# Design review: a helical minibinder against an HPr family phosphocarrier protein

The target was an HPr family phosphocarrier protein from a Betaproteobacteria bacterium.

Target sequence: MQTRLIELTNRLGLHARACAKIVRVASQFRCNISLVWNGRCASASSIMAVMLLAASVGATIRVETSGPDEAEAMTAMVELIAGQFGEDR

Starting design, a 69-residue minibinder: ESRYQRDLRALRRAAGDSPIIRRVAAQLVELFREDPSYASSAEGRDLLAALEEFGRETGDRRLLAILAQ

Predicted starting complex, target first:
Amino acid sequence: MQTRLIELTNRLGLHARACAKIVRVASQFRCNISLVWNGRCASASSIMAVMLLAASVGATIRVETSGPDEAEAMTAMVELIAGQFGEDR
Amino acid sequence: ESRYQRDLRALRRAAGDSPIIRRVAAQLVELFREDPSYASSAEGRDLLAALEEFGRETGDRRLLAILAQ
Repeated sequence: MQTRLIELTNRLGLHARACAKIVRVASQFRCNISLVWNGRCASASSIMAVMLLAASVGATIRVETSGPDEAEAMTAMVELIAGQFGEDR
Repeated sequence: ESRYQRDLRALRRAAGDSPIIRRVAAQLVELFREDPSYASSAEGRDLLAALEEFGRETGDRRLLAILAQ
């Protein structure tokens, strides 16, 4: 299992389109991927679950990956979030 | 399991947190106003459908009113 803390820096935080990108990237891997914030845990398999975290810009999210491709999945999640979901804001 | 079913399950797990669910609904409606092409997309429609079904099954009239905007 891998765990990484990542700060949200995109203006809208975990809005619908960002959450959709998280789910799409996560679907490329076989491991379990979870996002944790403010005592809430969401599977990266559900756009709604990730949206319900309600995390805004400045939130520090804990990403957890567990399974055969957990390292590759972590790298992909970190790159997506650090790149602000490709939104330039 | 479909995207819709996963989303509906997530809502059911959060059912004791109606203020957050209503906030997510309001944010989605605002996004639909700002980006009409997302409102007509399969992704946008599935999200709306899951919230509507949840509102109907729980009787949350405030949630349904938000979604009707």

All structures and effects described here were computed, and none was confirmed by experiment.

The starting design sat mainly against the target's short helix bearing I47, M48, A49, M51 and L52. Binder residues A10, L11 and A14 in helix 1, I20 and V24 in helix 2, and L47 and L51 in helix 4 covered this nonpolar patch. Binder D7 lay against target M48 and hydrogen-bonded to its backbone and to target S46, while binder R6 bonded to the backbone of target S45. Binder L31 rested on target A16 and R17, and binder D17 and D35 formed salt bridges with target R40 and R17, respectively.

Each trial began from the best design so far and was compared with it. Substitutions were carried forward only where stated.

## Binder helices 1 and 2 along the nonpolar patch

In trial 1, D7E with L31I was expected to weaken binding greatly. No reliable pose emerged to show what replaced the old contacts. The longer glutamate may have misplaced the carboxylate that bonded to target S46 and the M48 backbone, but the isoleucine could also have contributed.

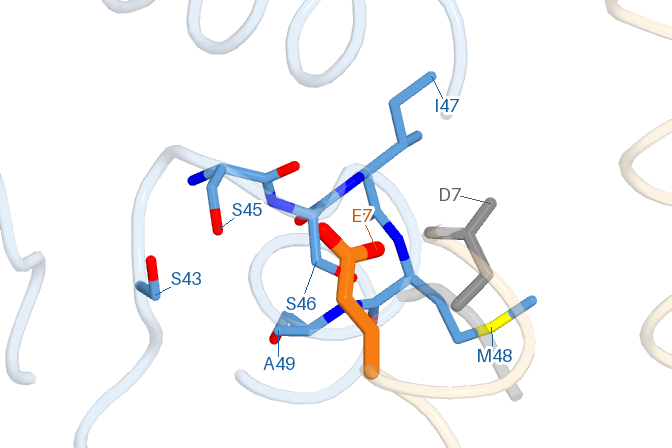
Binder D7E laid onto the earlier pose near target S45, S46 and M48, with the old side chain gray, the new one orange and target residues blue. The close-ups each come from a single predicted structure, whose polar contacts are dashed; a bond that most other predictions lack is treated as absent in the text.

Should the binder carry D7K and V24I, as in trial 2, its affinity was predicted to fall sharply. This variant could not be placed with confidence either. Lysine cannot accept hydrogen bonds as aspartate does, and isoleucine adds bulk where valine met target M51 and L52, so either could have been responsible.

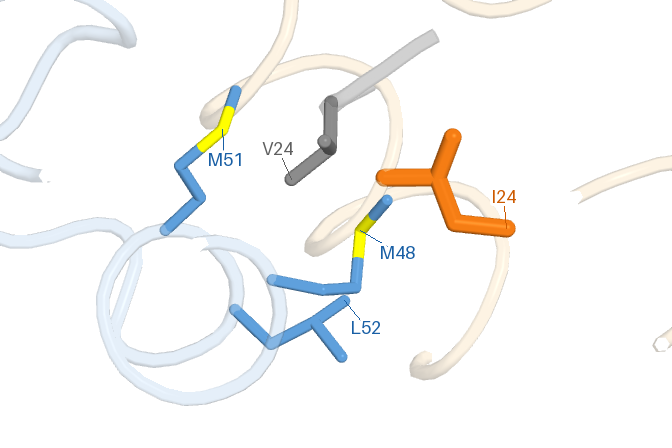
Binder V24I laid onto the earlier pose, beside target M48, M51 and L52.

Upon I21D in trial 3, the modelled complex formed far less readily. The helix 2 isoleucine had only grazed target L52, and aspartate made no lasting contact. Binder Q27 and L28 gained contacts, but binder V24 lost target L52, binder L51 lost target M48, and binder D35 lost its salt bridge. A charge at position 21 may have disturbed the binder's own packing.

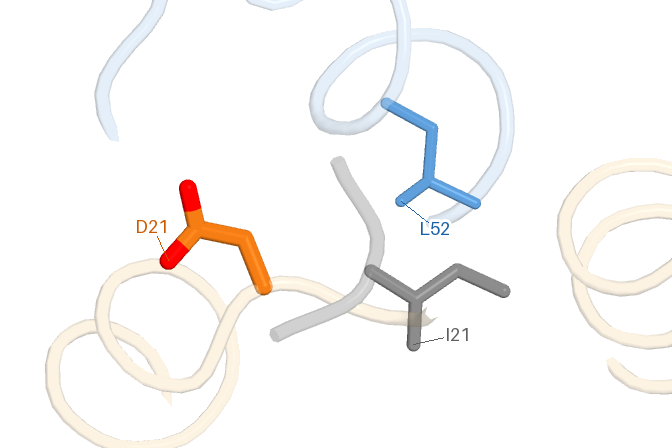
Binder I21D beside target L52.

With R6Y and L11Q in trial 4, a steep decrease in affinity was predicted. Tyrosine lost the arginine's bond to target S45, and the polar glutamine touched target L52 but no longer M48. The pose shifted, taking binder D7 and A10 out of their packing against target M48. The two helix 1 substitutions could not be judged separately.

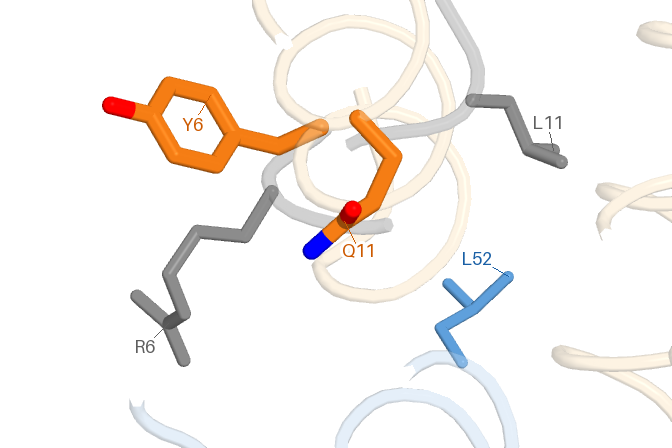
Binder L11Q and R6Y with target L52, the old binder laid onto the new pose.

For the V24H variant in trial 5, computed affinity fell far below that of the best design so far. Histidine kept target M51, bonded to its backbone and reached target H15, but gave up target L52. The binder moved, and its A10 left target M48 and A49. The larger, polar ring probably could not fit the valine's space in the original pose.

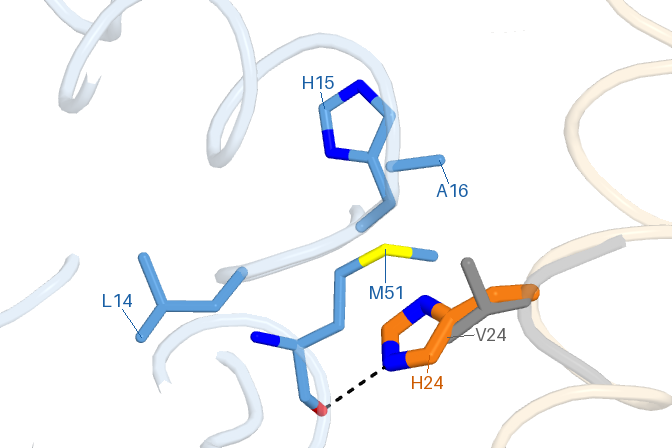
Binder V24H near target H15, A16 and M51, the old binder laid onto the new pose.

In trial 6, L11V was expected to weaken binding. Leucine had spanned target M48 and L52, whereas the shorter valine reached only L52. Binder Y4 and L8 picked up target M48, but binder A10 lost its packing and binder D17 its salt bridge. The leucine's reach appeared to help seat helix 1.

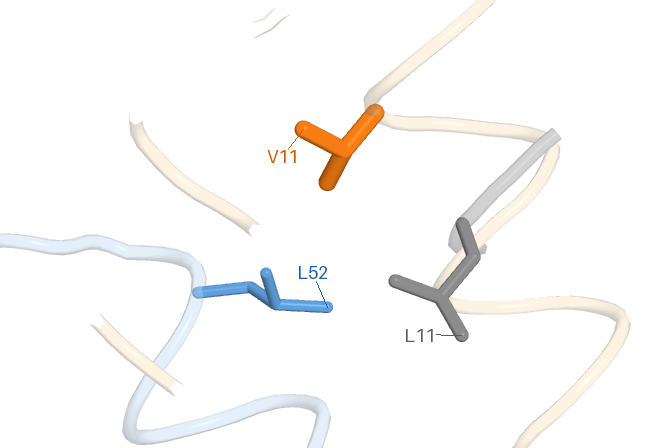
Binder L11V beside target L52, the old binder laid onto the new pose.

When the binder carried A10E and D17N in trial 7, its predicted affinity dropped steeply. Neither new residue held on to the target, so the packing against target M48 and A49 and the salt bridge to target R40 both disappeared. Placing a charge against a nonpolar surface and removing one from an ion pair were both plausible causes.

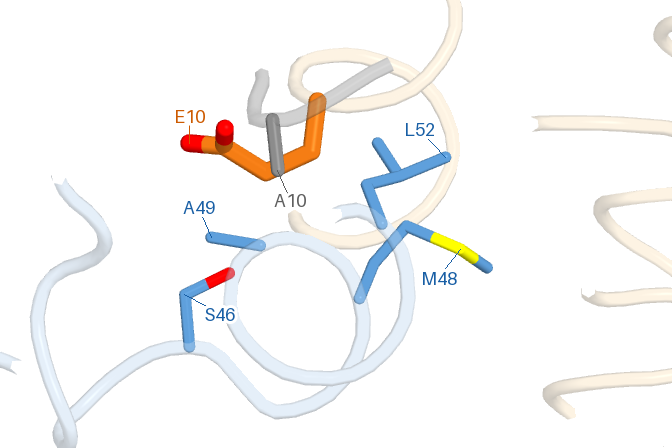
Binder A10E near target S46, M48, A49 and L52.

Upon D7F and E43F in trial 8, the complex was predicted to form much less readily. The pose was too uncertain to interpret. A phenyl ring cannot make the aspartate's hydrogen bonds, although an effect from helix 4, where binder E43 had only brushed target A20 and I47, could not be excluded.

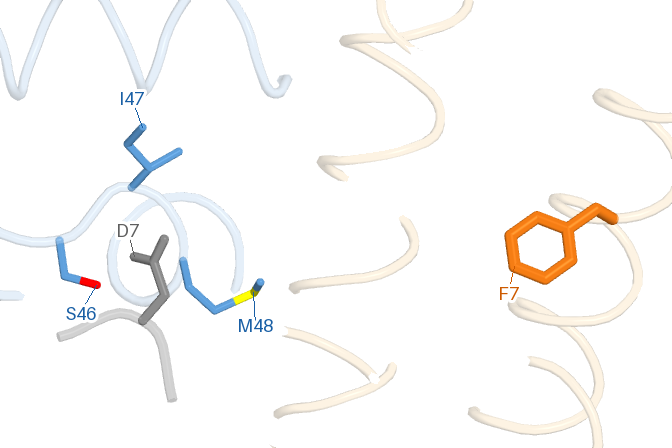
Binder D7F laid onto the earlier pose, beside target S46, I47 and M48.

## Binder helix 2, between target R17 and M51

With L31F in trial 9, affinity was predicted to increase. Phenylalanine kept the leucine's contacts with target A16 and R17 and extended to target A20, one helical turn along. The broader ring probably covered more of the nonpolar surface offered by the two alanines and the arginine's stem. L31F was carried forward.

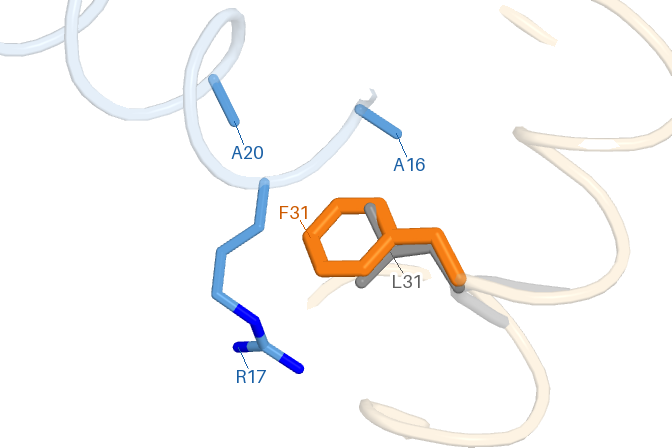
Binder L31F against target A16, R17 and A20, the old binder laid onto the new pose.

For the variant with A14T and V24M in trial 10, modelled affinity fell sharply. Threonine lost the alanine's contact with target L52. Methionine added target M48 to the valine's M51 and L52, but binder L47 lost target I47. Either larger side chain may have crowded a closely fitted surface.

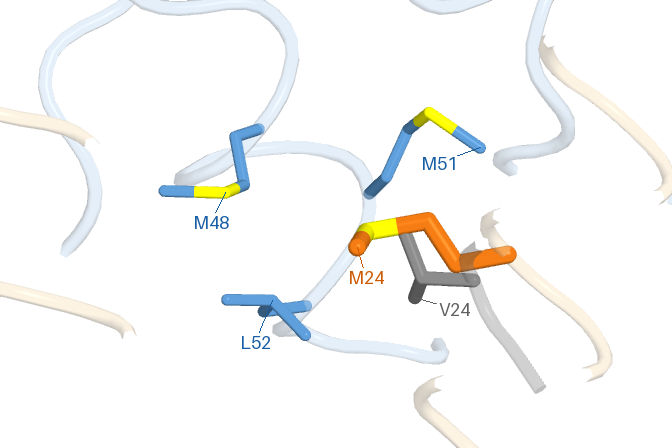
Binder V24M among target M48, M51 and L52.

In trial 11, E34M was expected to weaken binding. In the best design so far, this helix 2 glutamate formed a salt bridge with target R17. The neutral methionine found no stable partner on the target, which suggested that the charge pairing was useful.

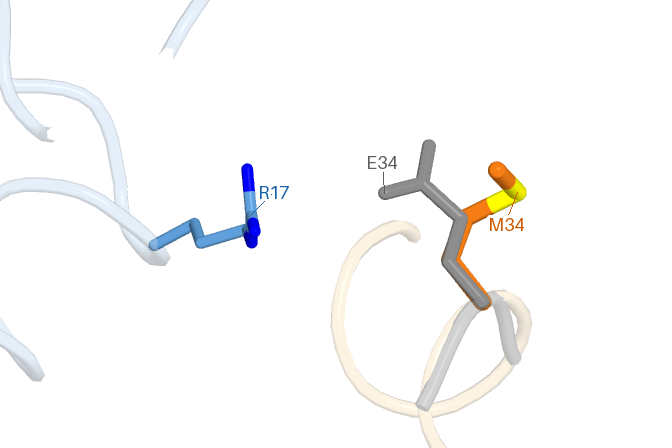
Binder E34M beside target R17.

Should the binder carry D7I and V24L, as in trial 12, a large fall in affinity was predicted. No dependable pose was found. Isoleucine removed the carboxylate that had bonded to target S46 and the nearby backbone, while leucine enlarged the side chain facing target M51 and L52. Their separate costs remained unknown.

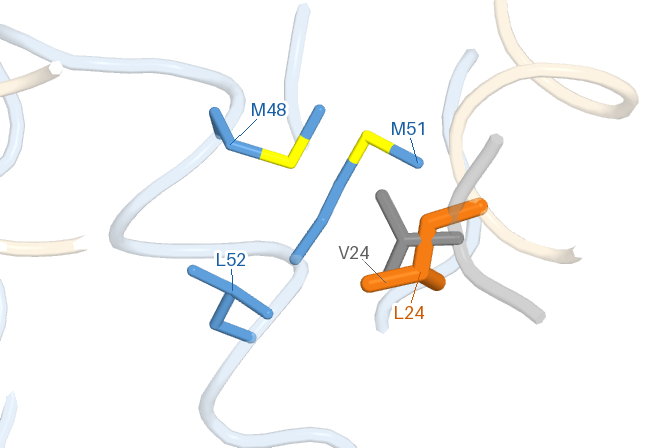
Binder V24L with target M48, M51 and L52.

## Binder helix 4 and the surroundings of target M48

Upon L47A and A49R in trial 13, the modelled complex formed more readily. Binder L47 had pressed against target I47 and M48, which alanine only skimmed, and binder position 49 had no persistent target contact before or after. Binder V24 now also reached target M48. The smaller residue may have let that methionine settle closer, but the arginine could have acted indirectly. Both substitutions were carried forward alongside L31F.

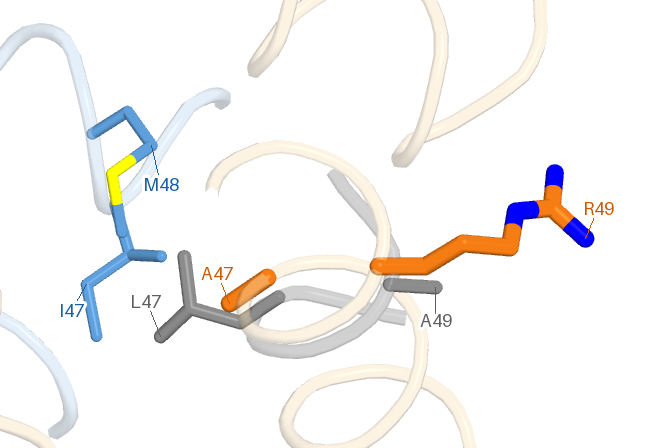
Binder L47A and A49R with target I47 and M48.

With L51F in trial 14, affinity was predicted to decrease greatly. The helix 4 ring still touched target M48, as leucine had, but binder V24 lost that methionine and binder D17 lost its salt bridge to target R40. The extra bulk probably disturbed the fit around the methionine.

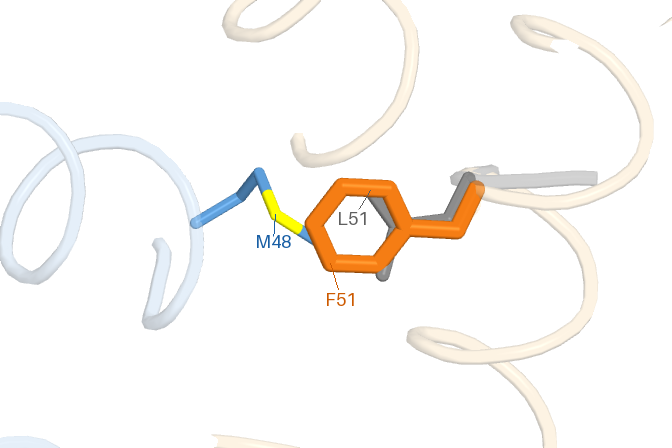
Binder L51F against target M48.

For the variant with V24W and Q27T in trial 15, computed affinity was far lower. Tryptophan kept target M51 but exchanged target M48 and L52 for A54. Threonine lost the glutamine's packing against target M51 and only brushed target A16. Binder Y38 gained target I47, while the salt bridge to target R40 broke. Crowding at position 24 was again plausible, though not isolated.

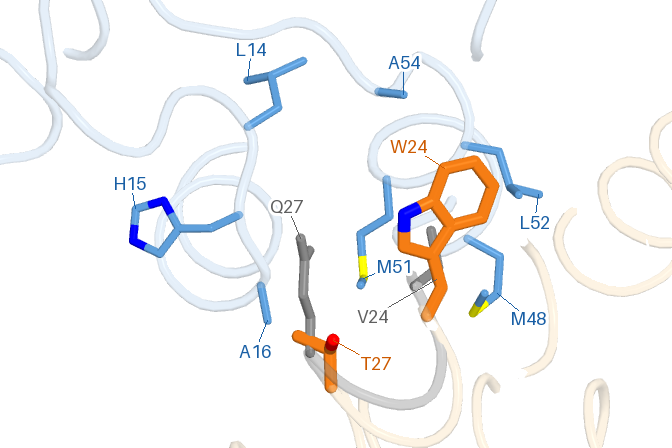
Binder V24W and Q27T near target A16, M48, M51, L52 and A54.

In trial 16, A47M was expected to weaken binding severely. Methionine restored packing against target I47 and M48, yet binder A10 and V24 both lost target M48, and binder Y38 lost target A20. This single substitution supported the inference that a small residue at position 47 let other parts of the binder close on the target.

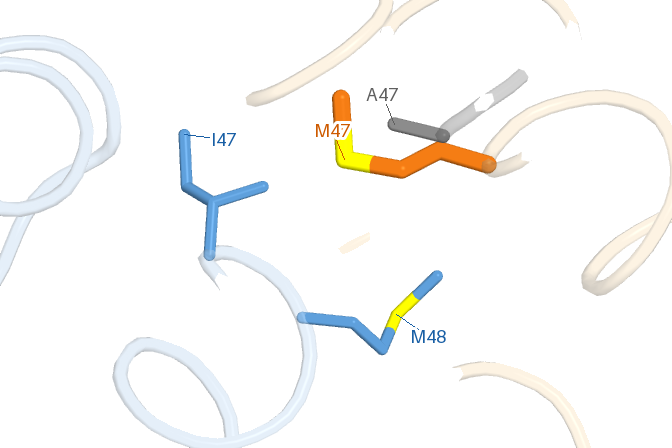
Binder A47M against target I47 and M48.

When the binder carried L11W and F31Y in trial 17, its predicted affinity fell a long way. Tyrosine kept the phenylalanine's partners, target A16, R17 and A20. Tryptophan left target M48 for R40 and L52, and binder D7 and A10 lost their packing against target M48 as binder R3 and Y4 gained contacts. These changes pointed toward the bulky tryptophan without clearing the tyrosine.

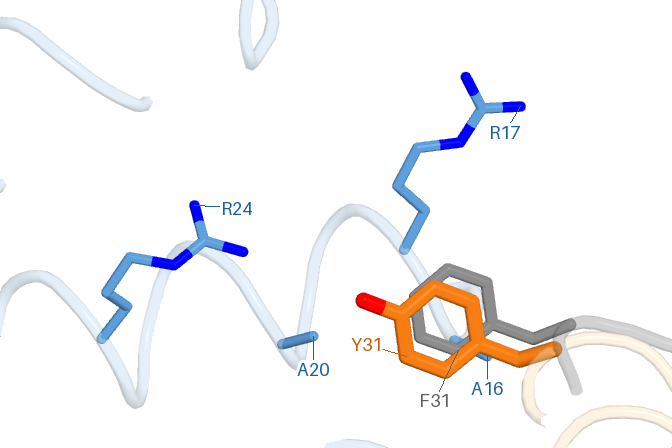
Binder F31Y near target A16, R17, A20 and R24.

Upon D7F and L28A in trial 18, the complex was predicted to form less readily. Phenylalanine lay against target S46, I47 and M48 but made none of the aspartate's hydrogen bonds to them. Alanine kept only a light touch on target M51 from the leucine's glancing contacts. Binder L11, Q27 and F32 gained contacts, while binder V24 lost target M48 and binder E34 its salt bridge. The added packing apparently did not repay the losses.

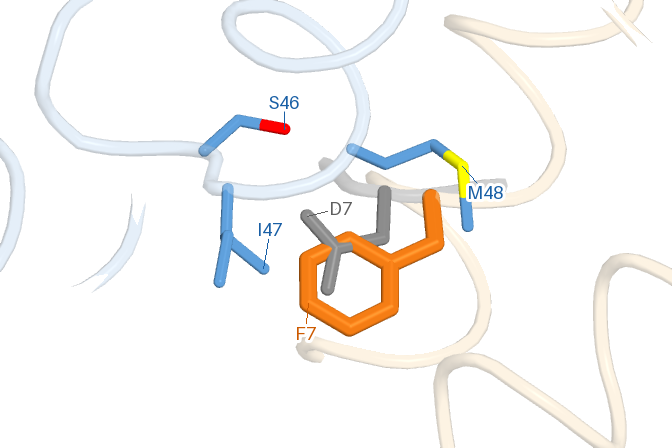
Binder D7F beside target S46, I47 and M48.

With A47E in trial 19, a large decrease in affinity was predicted. Where alanine had made little contact, glutamate rested on target M48 and bonded to target S46 and the backbone of I47 and M48, the site used by binder D7. The pose shifted and binder Y4 moved in, while binder D7 lost its bond to target S46 and, like binder A10, its packing against target M48. The two carboxylates probably competed for one site.

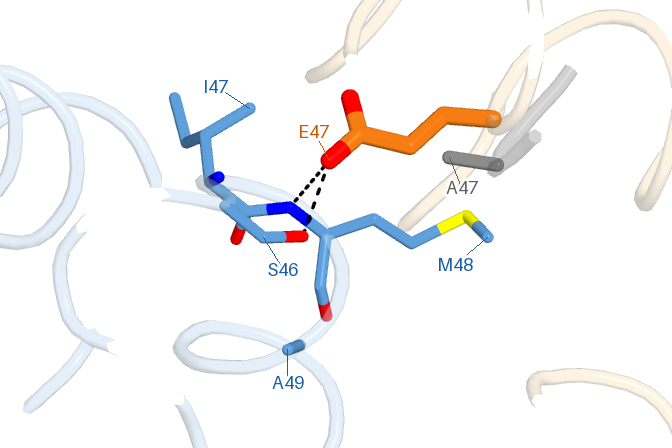
Binder A47E near target S46, I47, M48 and A49, the old binder laid onto the new pose.

## The whole interface

The best design overall carried L31F, L47A and A49R. It was predicted to bind far better than the starting design, and its interface was modelled with confidence.

Final sequence: ESRYQRDLRALRRAAGDSPIIRRVAAQLVEFFREDPSYASSAEGRDALRALEEFGRETGDRRLLAILAQ

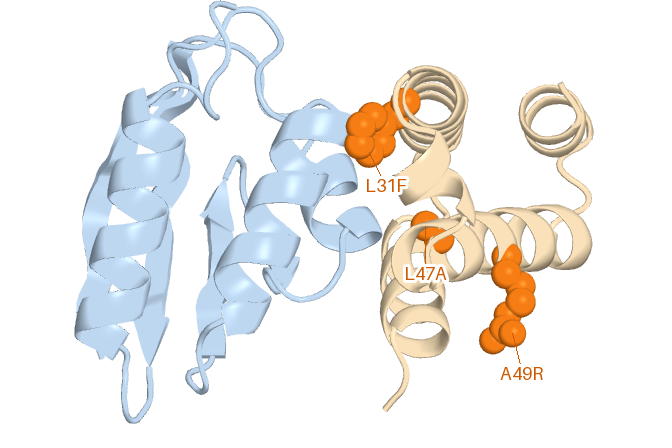
The final complex, with the target pale blue, the binder pale orange and the side chains from L31F, L47A and A49R as orange spheres.

The predictions favored small and medium nonpolar side chains around target M48, M51 and L52: alanine at binder positions 10 and 14, leucine at 11 and 51, isoleucine at 20 and valine at 24. Alanine at binder position 47 fared far better than methionine or glutamate. Added bulk paid off at binder position 31, where phenylalanine covered target A16, R17 and A20.

Among polar contacts, they favored binder D7 at the start of the target helix following S46, where exposed backbone NH groups suit a carboxylate, although D7 was never replaced alone. They also favored binder E34 opposite target R17 and, less certainly, binder D17 opposite target R40.

The changes to avoid, on these predictions, were larger side chains at binder positions 24, 47 and 51, an acid at 21, a second acid aimed at the D7 site, and replacements at 11 that gave up target M48. New contacts generally failed to help when they displaced the binder's existing fit around that methionine.